Target, neutrophil gelatinase-associated lipocalin: MPLGLLWLGLALLGALHAQAQDSTSDLIPAPPLSKVPLQQNFQDNQFQGKWYVVGLAGNAILREDKDPQKMYATIYELKEDKSYNVTSVLFRKKKCDYWIRTFVPGCQPGEFTLGNIKSYPGLTSYLVRVVSTNYNQHAMVFFKKVSQNREYFKITLYGRTKELTSELKENFIRFSKSLGLPENHIVFPVPIDQCIDG

Starting nanobody: QVQLAESGGGLVQAGGSLRLSCAASGRTPYILKMGWFRQAPGKERDFVAGISLLFRKIYYADSVKGRFTITRDNYKNTLYLQMDSLKPEDTAVYYCKGPYGPPNRRTAEDVWGQGTLVTVSS

The predicted pose of the binder on its target:
Amino acid sequence: MPLGLLWLGLALLGALHAQAQDSTSDLIPAPPLSKVPLQQNFQDNQFQGKWYVVGLAGNAILREDKDPQKMYATIYELKEDKSYNVTSVLFRKKKCDYWIRTFVPGCQPGEFTLGNIKSYPGLTSYLVRVVSTNYNQHAMVFFKKVSQNREYFKITLYGRTKELTSELKENFIRFSKSLGLPENHIVFPVPIDQCIDG
Amino acid sequence: QVQLAESGGGLVQAGGSLRLSCAASGRTPYILKMGWFRQAPGKERDFVAGISLLFRKIYYADSVKGRFTITRDNYKNTLYLQMDSLKPEDTAVYYCKGPYGPPNRRTAEDVWGQGTLVTVSS
């Protein structure tokens, strides 16, 4: 059951991945947005480029010891209209899968919505908030969406490299727990070399 | 739908130069990477050079490093391959390749051009 894959951009795939019966009935509620900080003075030009997903947490994320989550990368490209082309690249089934979407600036700098949301079946709401970043090493980004009338949220820990300090990872864990997520909803994808380096 | 058209092939003497072009037409809102491949008679299709726009990297096969240069014109959506110091073993049909995808696609499809013949005489 690929609920973790739903956030990696696969939520909009066909019915082959719709078999997630138990996870659909007991979702941890999304936090109030008042608990989600916003990066002050967000610099959209500096946020561009490749980010490795070093940490991943969310109400649809579950740690699986038998099939650990592989690291993927997300590339942000700023367009002239100040929206981002956002591309995630994953190594899946021995191939590179590319997931492409547009993040349109929201109500304040560092917040975004999903462009052309009507093209995503069952998706009625999508919010992105950059929680914190120093642009050249790490970032934390909060996501919330409503899909098939169910509210999902996740936090990504981004790194410019595949490894981050224990301090940064512990801070990510503390933040994720402050939003109501237990330890088994917090994962650190395993670094790989396929697809995500170019 | 994206369509790729190669041009610029021909007959050239060893040591000479050619520039190949690959024009993309049709709906091309998103270009992830583009590249050149070649197929010599009786052989498999081999990688020559590529640009990953997503990762902003350029790649060359060892056999062409220092002699071939790949570039892209963003305005014309055209990929170029400058081939200098050509050798008879560079004789092949050269193909342009690019994965293109519409927004929100899980896997982009590979698109190939029709090919352009390069013959290098000794």
């Amino acid at each position: 059951m690929p609920l973790g894959l739903l956030w990696l951009g696969l939520a909009l795939l066909g019915a082959l991945h719709a078999q997630a019966q138990d996870s659909t009935s007991d979702l941890i509620p999304a936090p109030p947005l008042s608990k989600v900080p916003l990066q002050q003075n967000f610099q959209d030009n500096q946020f561009q480029g490749k980010w490795y997903v070093v940490g991943l947490a969310g109400n649809a994320i579950l740690r699986e010891d038998k099939d650990p989550q592989k690291m993927y990368a997300t590339i942000y490209e700023l367009k002239e209209d100040k929206s981002y082309n956002v591309t995630s690249v994953l190594f899946r089934k021995k191939k590179c899968d590319y997931w492409i979407r547009t993040f349109v600036p929201g109500c304040q700098p560092g917040e975004f919505t999903l462009g052309n949301i009507k093209s995503y079946p069952g998706l009625t709401s999508y919010l992105v908030r950059v929680v914190s970043t120093n642009y050249n090493q790490h970032a934390m980004v909060f996501f919330k969406k409503v899909s098939q009338n169910r509210e999902y949220f996740k936090i990504t820990l981004y790194g410019r490299t595949k490894e981050l300090t224990s301090e940064l990872k512990e801070n990510f864990i503390r933040f994720s727990k402050s939003l109501g997520l237990p330890e088994n909803h917090i994962v650190f994808p395993v670094p790989i070399d396929q697809c995500i380096d170019g | 739908q994206v369509q790729l058209a190669e041009s610029g092939g021909g007959l050239v003497q060893a040591g000479g130069s050619l520039r190949l072009s690959c024009a993309a037409s049709g709906r091309t809102p998103y270009i992830l990477k583009m590249g050149w491949f070649r197929q010599a008679p009786g052989k498999e299709r081999d990688f020559v050079a590529g640009i990953s726009l997503l990762f902003r990297k350029i790649y060359y096969a060892d056999s062409v490093k220092g002699r071939f240069t790949i570039t892209r014109d963003n305005y014309k959506n055209t990929l170029y391959l400058q081939m200098d110091s050509l050798k008879p073993e560079d004789t092949a049909v050269y193909y342009c390749k690019g994965p293109y995808g519409p927004p929100n696609r899980r896997t982009a499809e590979d698109v190939w051009g029709q090919g352009t013949l390069v013959t290098v005489s000794s």

The site centres on target strand residues I75, T87, V89 and Y98 to I100, with the C-terminal I196 to G198 alongside. All three binder CDRs reach it. Numbering is sequential along each chain, not by an antibody scheme.

All structures and binding outcomes here are computed, with nothing measured in the lab. Each candidate is compared with the parent sequence, the best design up to that point.

## Candidate 1: L54N, G101N, T107Y

Binder L54 in CDR2 packs against target I75, T87 and Y98. In CDR3, G101 has no steady contact and T107 grazes target D97 and Y98. The modelled interaction gets weaker, with no reliable pose. Losing the nonpolar leucine may matter, but the three changes cannot be separated.

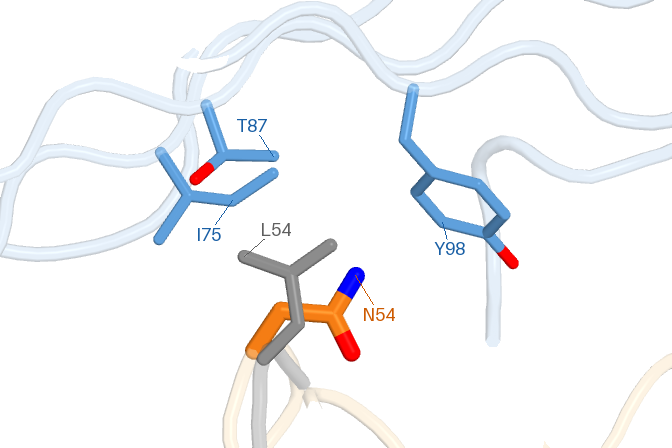
L54N on the parent's pose beside target I75, T87 and Y98, with the old side chain gray, the new orange and target residues blue. Here and below, any dashes link polar atoms that lie close in one sampled model; the text follows the consensus of the predictions, so the two can differ.

## Candidate 2: R106D

Binder R106 in CDR3 lies against target W99, pairs its backbone with Y98 and sits near the like-charged R92. The calculation disfavors aspartate and finds no dependable pose. Arginine's long side chain probably contributes more than the nearby positive charge costs.

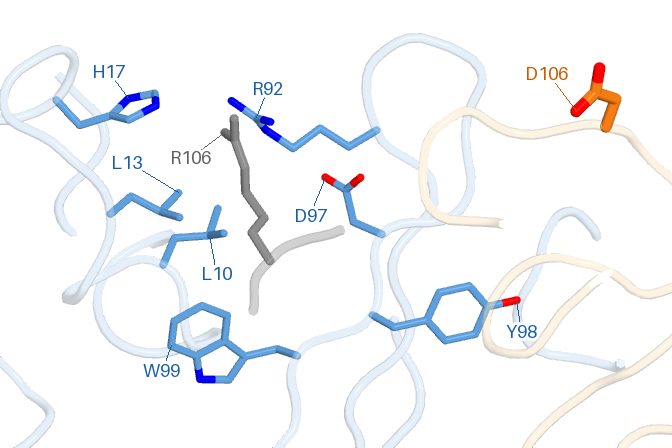
R106D on the parent's pose, with target R92, D97, Y98 and W99.

## Candidate 3: N104I

In CDR3, N104 hydrogen-bonds to target S119 and touches Y120. With isoleucine the modelled interaction weakens and placement becomes uncertain, perhaps because this side chain cannot hydrogen-bond.

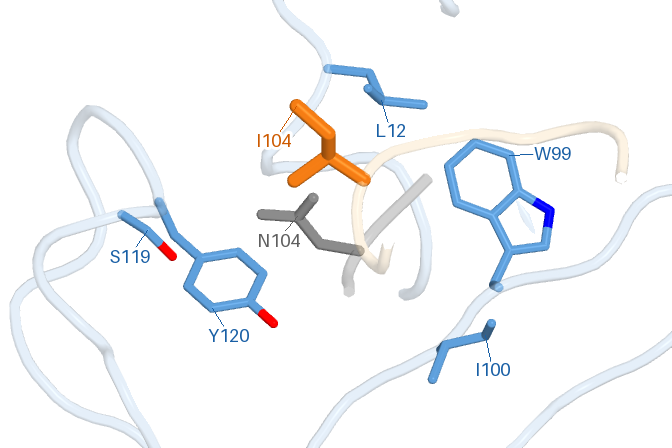
N104I with target S119 and Y120.

## Candidate 4: L54Y

Tyrosine replaces the leucine resting on target I75, T87 and Y98. It is disfavored by the calculation, and no convincing pose emerges. The ring may be too bulky here.

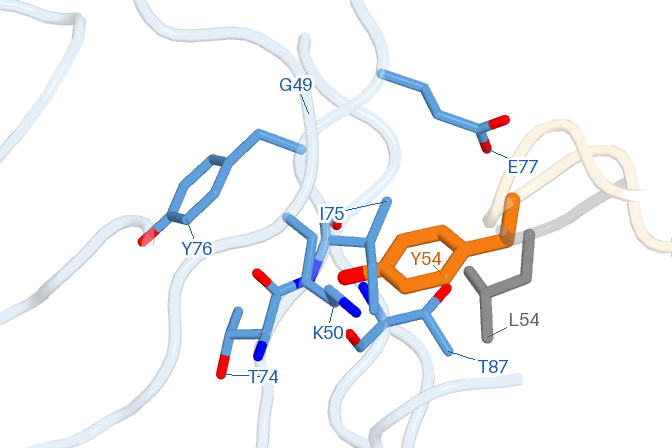
L54Y on the parent's pose, with target I75, E77 and T87.

## Candidate 5: L54M

Methionine takes the same place against target I75, T87 and Y98. The modelled interaction is weaker, again without a trustworthy pose. Nonpolar character alone seems insufficient, so leucine's branched shape probably matters.

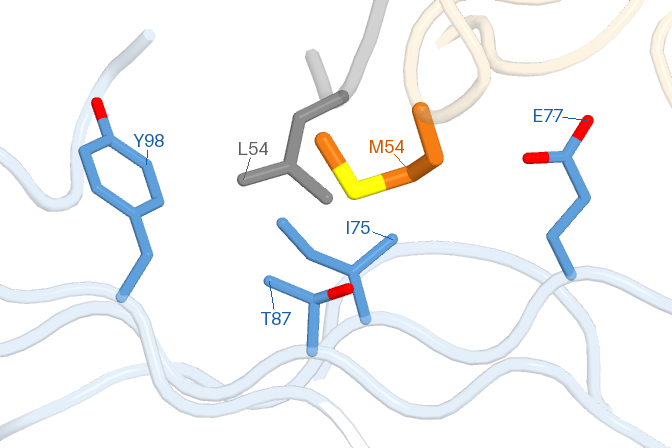
L54M with target I75, E77, T87 and Y98.

## Candidate 6: P103L

P103 in CDR3 only brushes target I100. The calculation disfavors leucine and cannot place the binder reliably. So slight a contact explains little, though proline may hold the loop's shape.

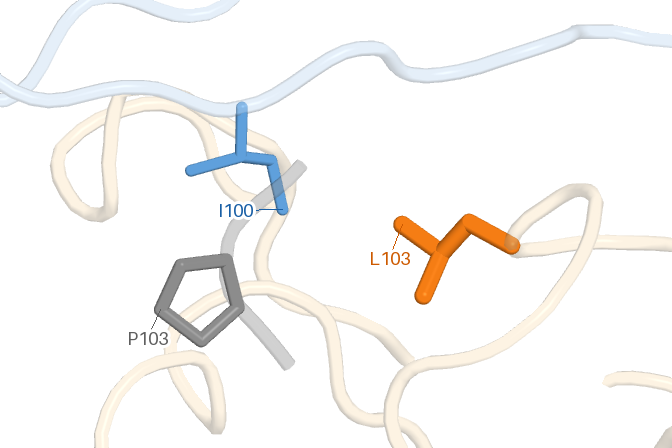
P103L on the parent's pose, with target I100.

## Candidate 7: P99S

Binder P99, early in CDR3, makes no steady target contact. The modelled interaction gets stronger, and P99S enters the parent sequence. Serine makes no steady contact either, so any explanation is indirect, such as a freer backbone.

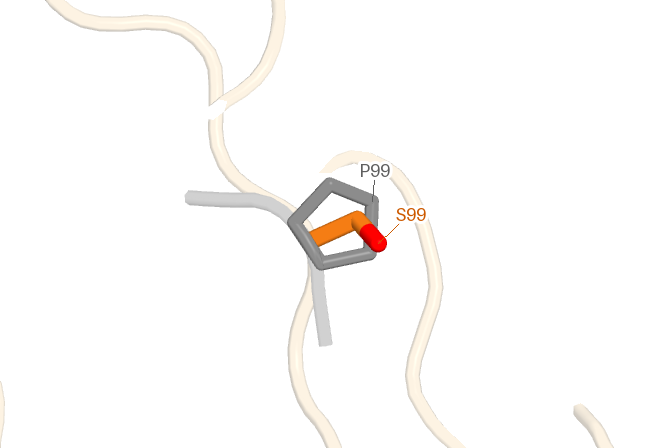
P99S, with no target residue close enough to draw.

## Candidate 8: G101L

Binder G101 now just reaches target I100. Leucine is favored by the calculation and is carried forward. It packs against target Y98 and I100, and covering these nonpolar surfaces likely outweighs the losses: binder Y30 leaves target E77 and N85, and binder N104 loses a backbone hydrogen bond with I100.

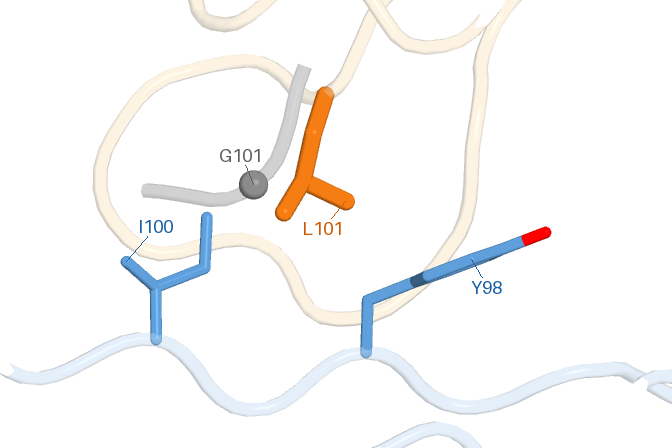
G101L with target Y98 and I100.

## Candidate 9: T107F

Binder T107 skims target K95, C96 and D97. Phenylalanine strengthens the modelled interaction and joins the parent sequence. Its ring packs against all three, while binder R106 gains hydrogen bonds to the backbone of target L8 and G9 and contact with L10. The larger nonpolar surface probably helps directly and may also position its neighbour.

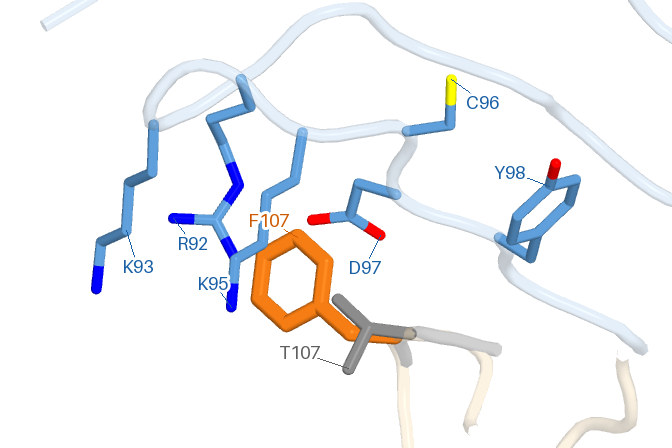
T107F with target K95, C96 and D97.

## Candidate 10: T28G, L32I, S52N

In CDR1, L32 rests on target Y98, while T28 has no steady contact; neither does S52 in CDR2. The calculation favors the combination, and all three changes are kept. Binder I32 stays on Y98, G28 has no steady contact, N52 grazes target G198, and F55 regains target V89. These small shifts do not show which change is responsible.

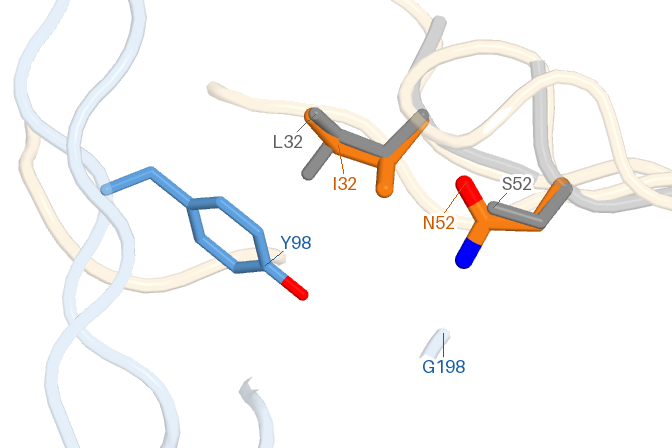
L32I and S52N with target Y98 and G198.

## Candidate 11: R105Y

R105 in CDR3 has only a glancing contact with target Y98. The modelled interaction gets weaker. Tyrosine finds no steady partner, and binder R106 leaves target L8 to L10 for Y98 and the like-charged R92. That disturbance may outweigh the added packing of binder N52 on target G198.

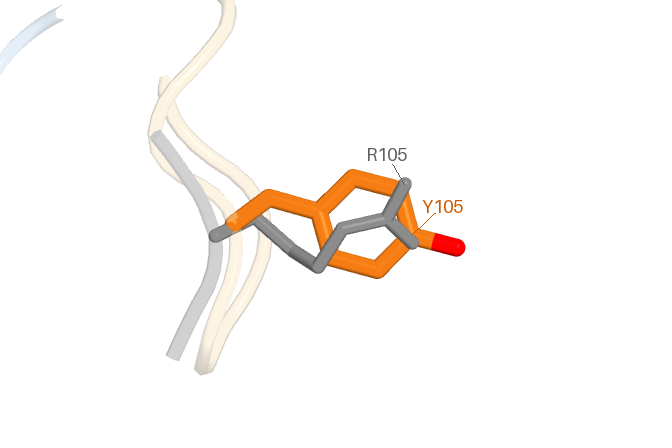
R105Y, with no target residue close enough to draw.

## Candidate 12: F107I

Binder F107 now covers target K93, K95, C96 and D97. The modelled interaction is essentially unchanged, and the parent keeps phenylalanine. Isoleucine retains K95 and D97, while binder R106 trades a hydrogen bond to target Y98 for packing against it. A sizeable nonpolar group appears sufficient, aromatic or not.

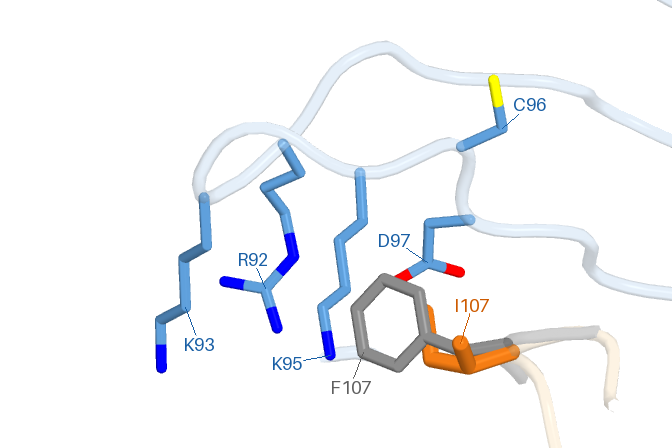
F107I with target K93, K95, C96 and D97.

## Candidate 13: R106G

Binder R106 now forms a salt bridge with target D97, hydrogen-bonds to the backbone of L8, G9 and Y98, and packs on L10, D97 and W99. Glycine is disfavored by the calculation. Of these contacts, only the backbone pairing with Y98 survives. Binder R105 takes up a salt bridge with D97, close to target R92, but apparently cannot replace the lost network.

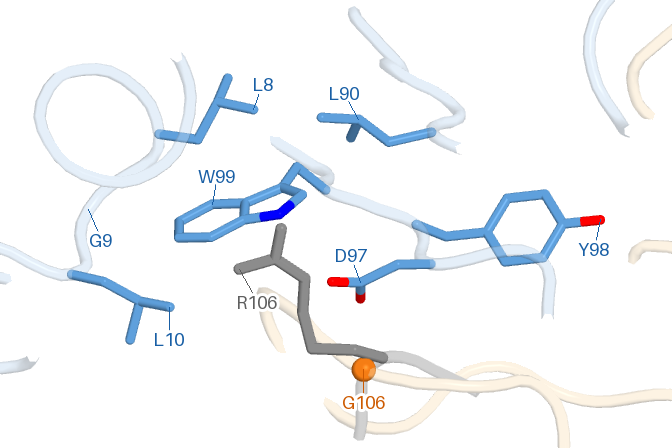
R106G with target L8, G9, L10, D97, Y98 and W99.

## Candidate 14: L101V

Binder L101 packs against target Y98 and I100. Valine leaves the modelled interaction about level, so leucine stays. Both contacts persist, suggesting that a smaller branched side chain covers enough of this patch.

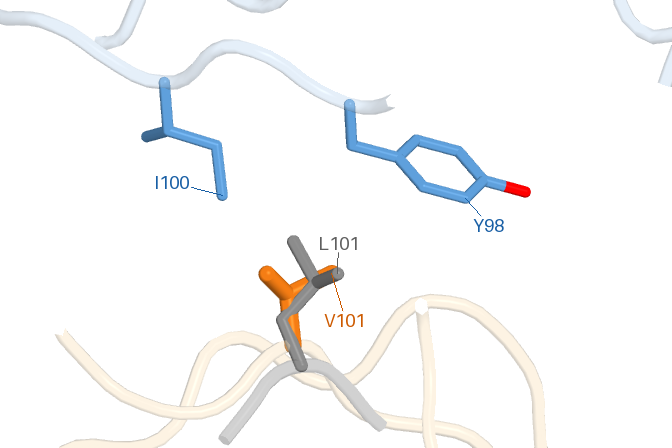
L101V with target Y98 and I100.

## Candidate 15: Y30F, R106Q, F107S

Binder Y30 touches target I100, R106 holds its network around D97, and F107 covers K93 and K95 to D97. Together the changes weaken the modelled interaction. Binder F30 keeps I100, and Q106 keeps D97, W99 and the Y98 backbone pairing, but the salt bridge and the contacts with L8 to L10 go. S107 barely reaches its patch. The CDR3 losses are plausible causes, though none is isolated.

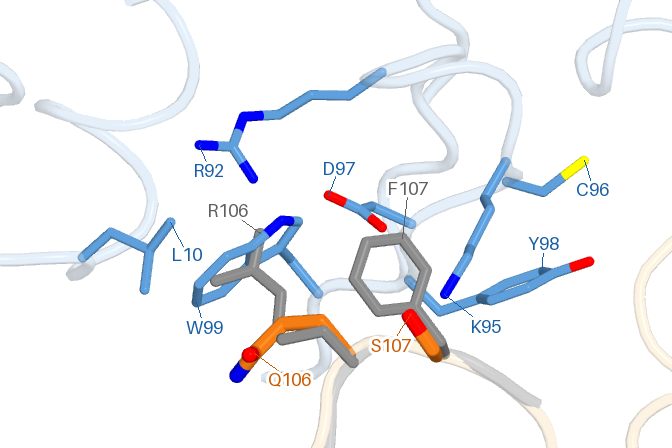
R106Q and F107S with target L10 and K95 to W99.

## Candidate 16: F107D

Aspartate replaces the ring lying over target K93, K95, C96 and D97. The calculation disfavors it. Binder D107 forms a salt bridge with K95, but the packing disappears and binder R106 loses target L8 to L10. Nonpolar coverage seems worth more here than a charge pair.

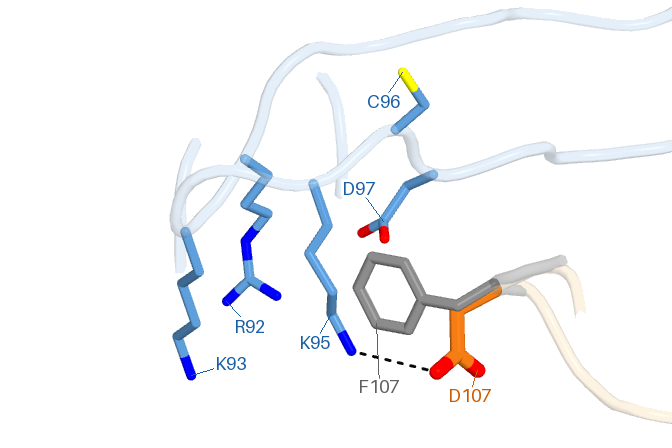
F107D with target K93, K95, C96 and D97.

## Candidate 17: F55Y

F55 in CDR2 nestles among target K50, I75, V89 and I196 to G198. The modelled interaction becomes much weaker. Tyrosine hydrogen-bonds to the backbone of target C195 but loses V89 and D197, and binder R106 loses its bond to L8. The hydroxyl probably shifts the ring out of a close nonpolar fit.

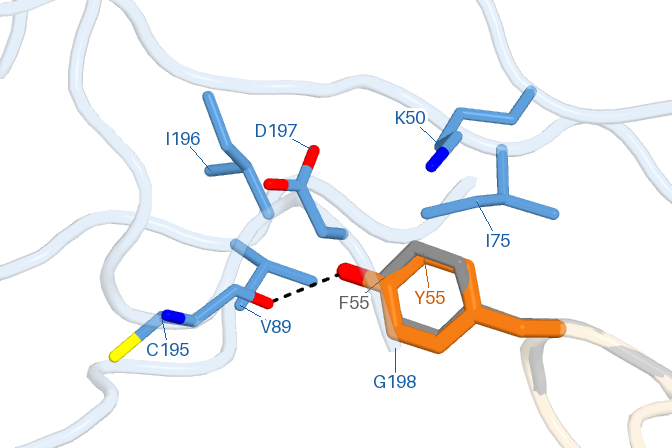
F55Y with target K50, I75, V89 and C195 to G198.

## Candidate 18: F55H, L101S, F107N

Binder F55 occupies the pocket by target I75 and V89, L101 lies on Y98 and I100, and F107 covers K93 and K95 to D97. The calculation strongly disfavors this set. H55 hydrogen-bonds to target K50 and the C195 backbone but loses I75 and V89. Binder S101 keeps only I100, N107 barely makes contact, and R106 loses target L8 to L10, although binder A108 gains Y98. Lost nonpolar packing is the likely cost, but no single change can be blamed.

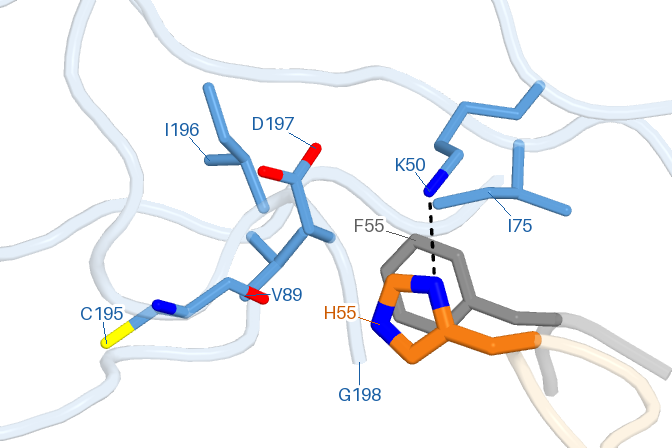
F55H with target K50, I75, V89 and C195 to G198.

## The resulting design

The best design is candidate 10, carrying T28G, L32I, S52N, P99S, G101L and T107F. Its modelled interaction is far stronger than the start's, and its interface is confidently predicted.

Final sequence: QVQLAESGGGLVQAGGSLRLSCAASGRGPYIIKMGWFRQAPGKERDFVAGINLLFRKIYYADSVKGRFTITRDNYKNTLYLQMDSLKPEDTAVYYCKGSYLPPNRRFAEDVWGQGTLVTVSS

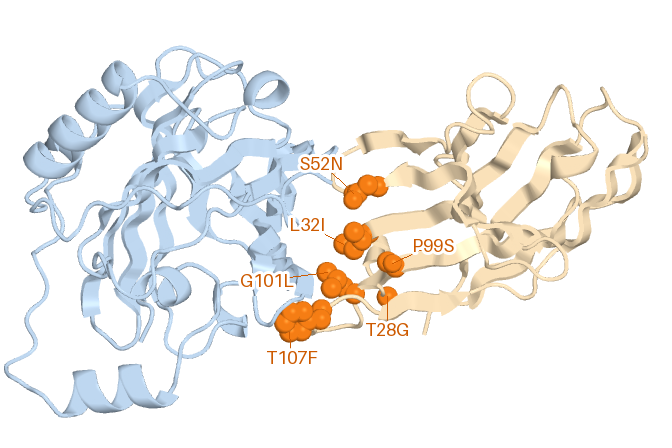
The final complex, with the target pale blue, the binder pale orange and side chains that differ from the start as orange spheres.

The predictions favor nonpolar side chains on the target's strands, with polar contacts around them. In CDR2, they favor leucine at 54 against target I75, T87 and Y98, and phenylalanine at 55 between the strands and the C-terminus. Beside these, binder R56 forms a salt bridge with target E77 and K57 hydrogen-bonds to the D197 backbone, though neither was varied. In CDR1, Y30 and I32 cover target I100 and Y98.

In CDR3, the predictions favor serine over proline at 99, leucine or valine at 101 over target Y98 and I100, arginine at 106 to link D97, Y98 and W99 with L8 to L10, and phenylalanine or isoleucine at 107 against K95 and D97.

They disfavor reshaping L54, shortening R106, and the nonpolar or aromatic replacements tried at 103 to 105. They also disfavor trading packing for polar contacts at 55 or 107, where new hydrogen bonds or a salt bridge accompany a weaker modelled interaction.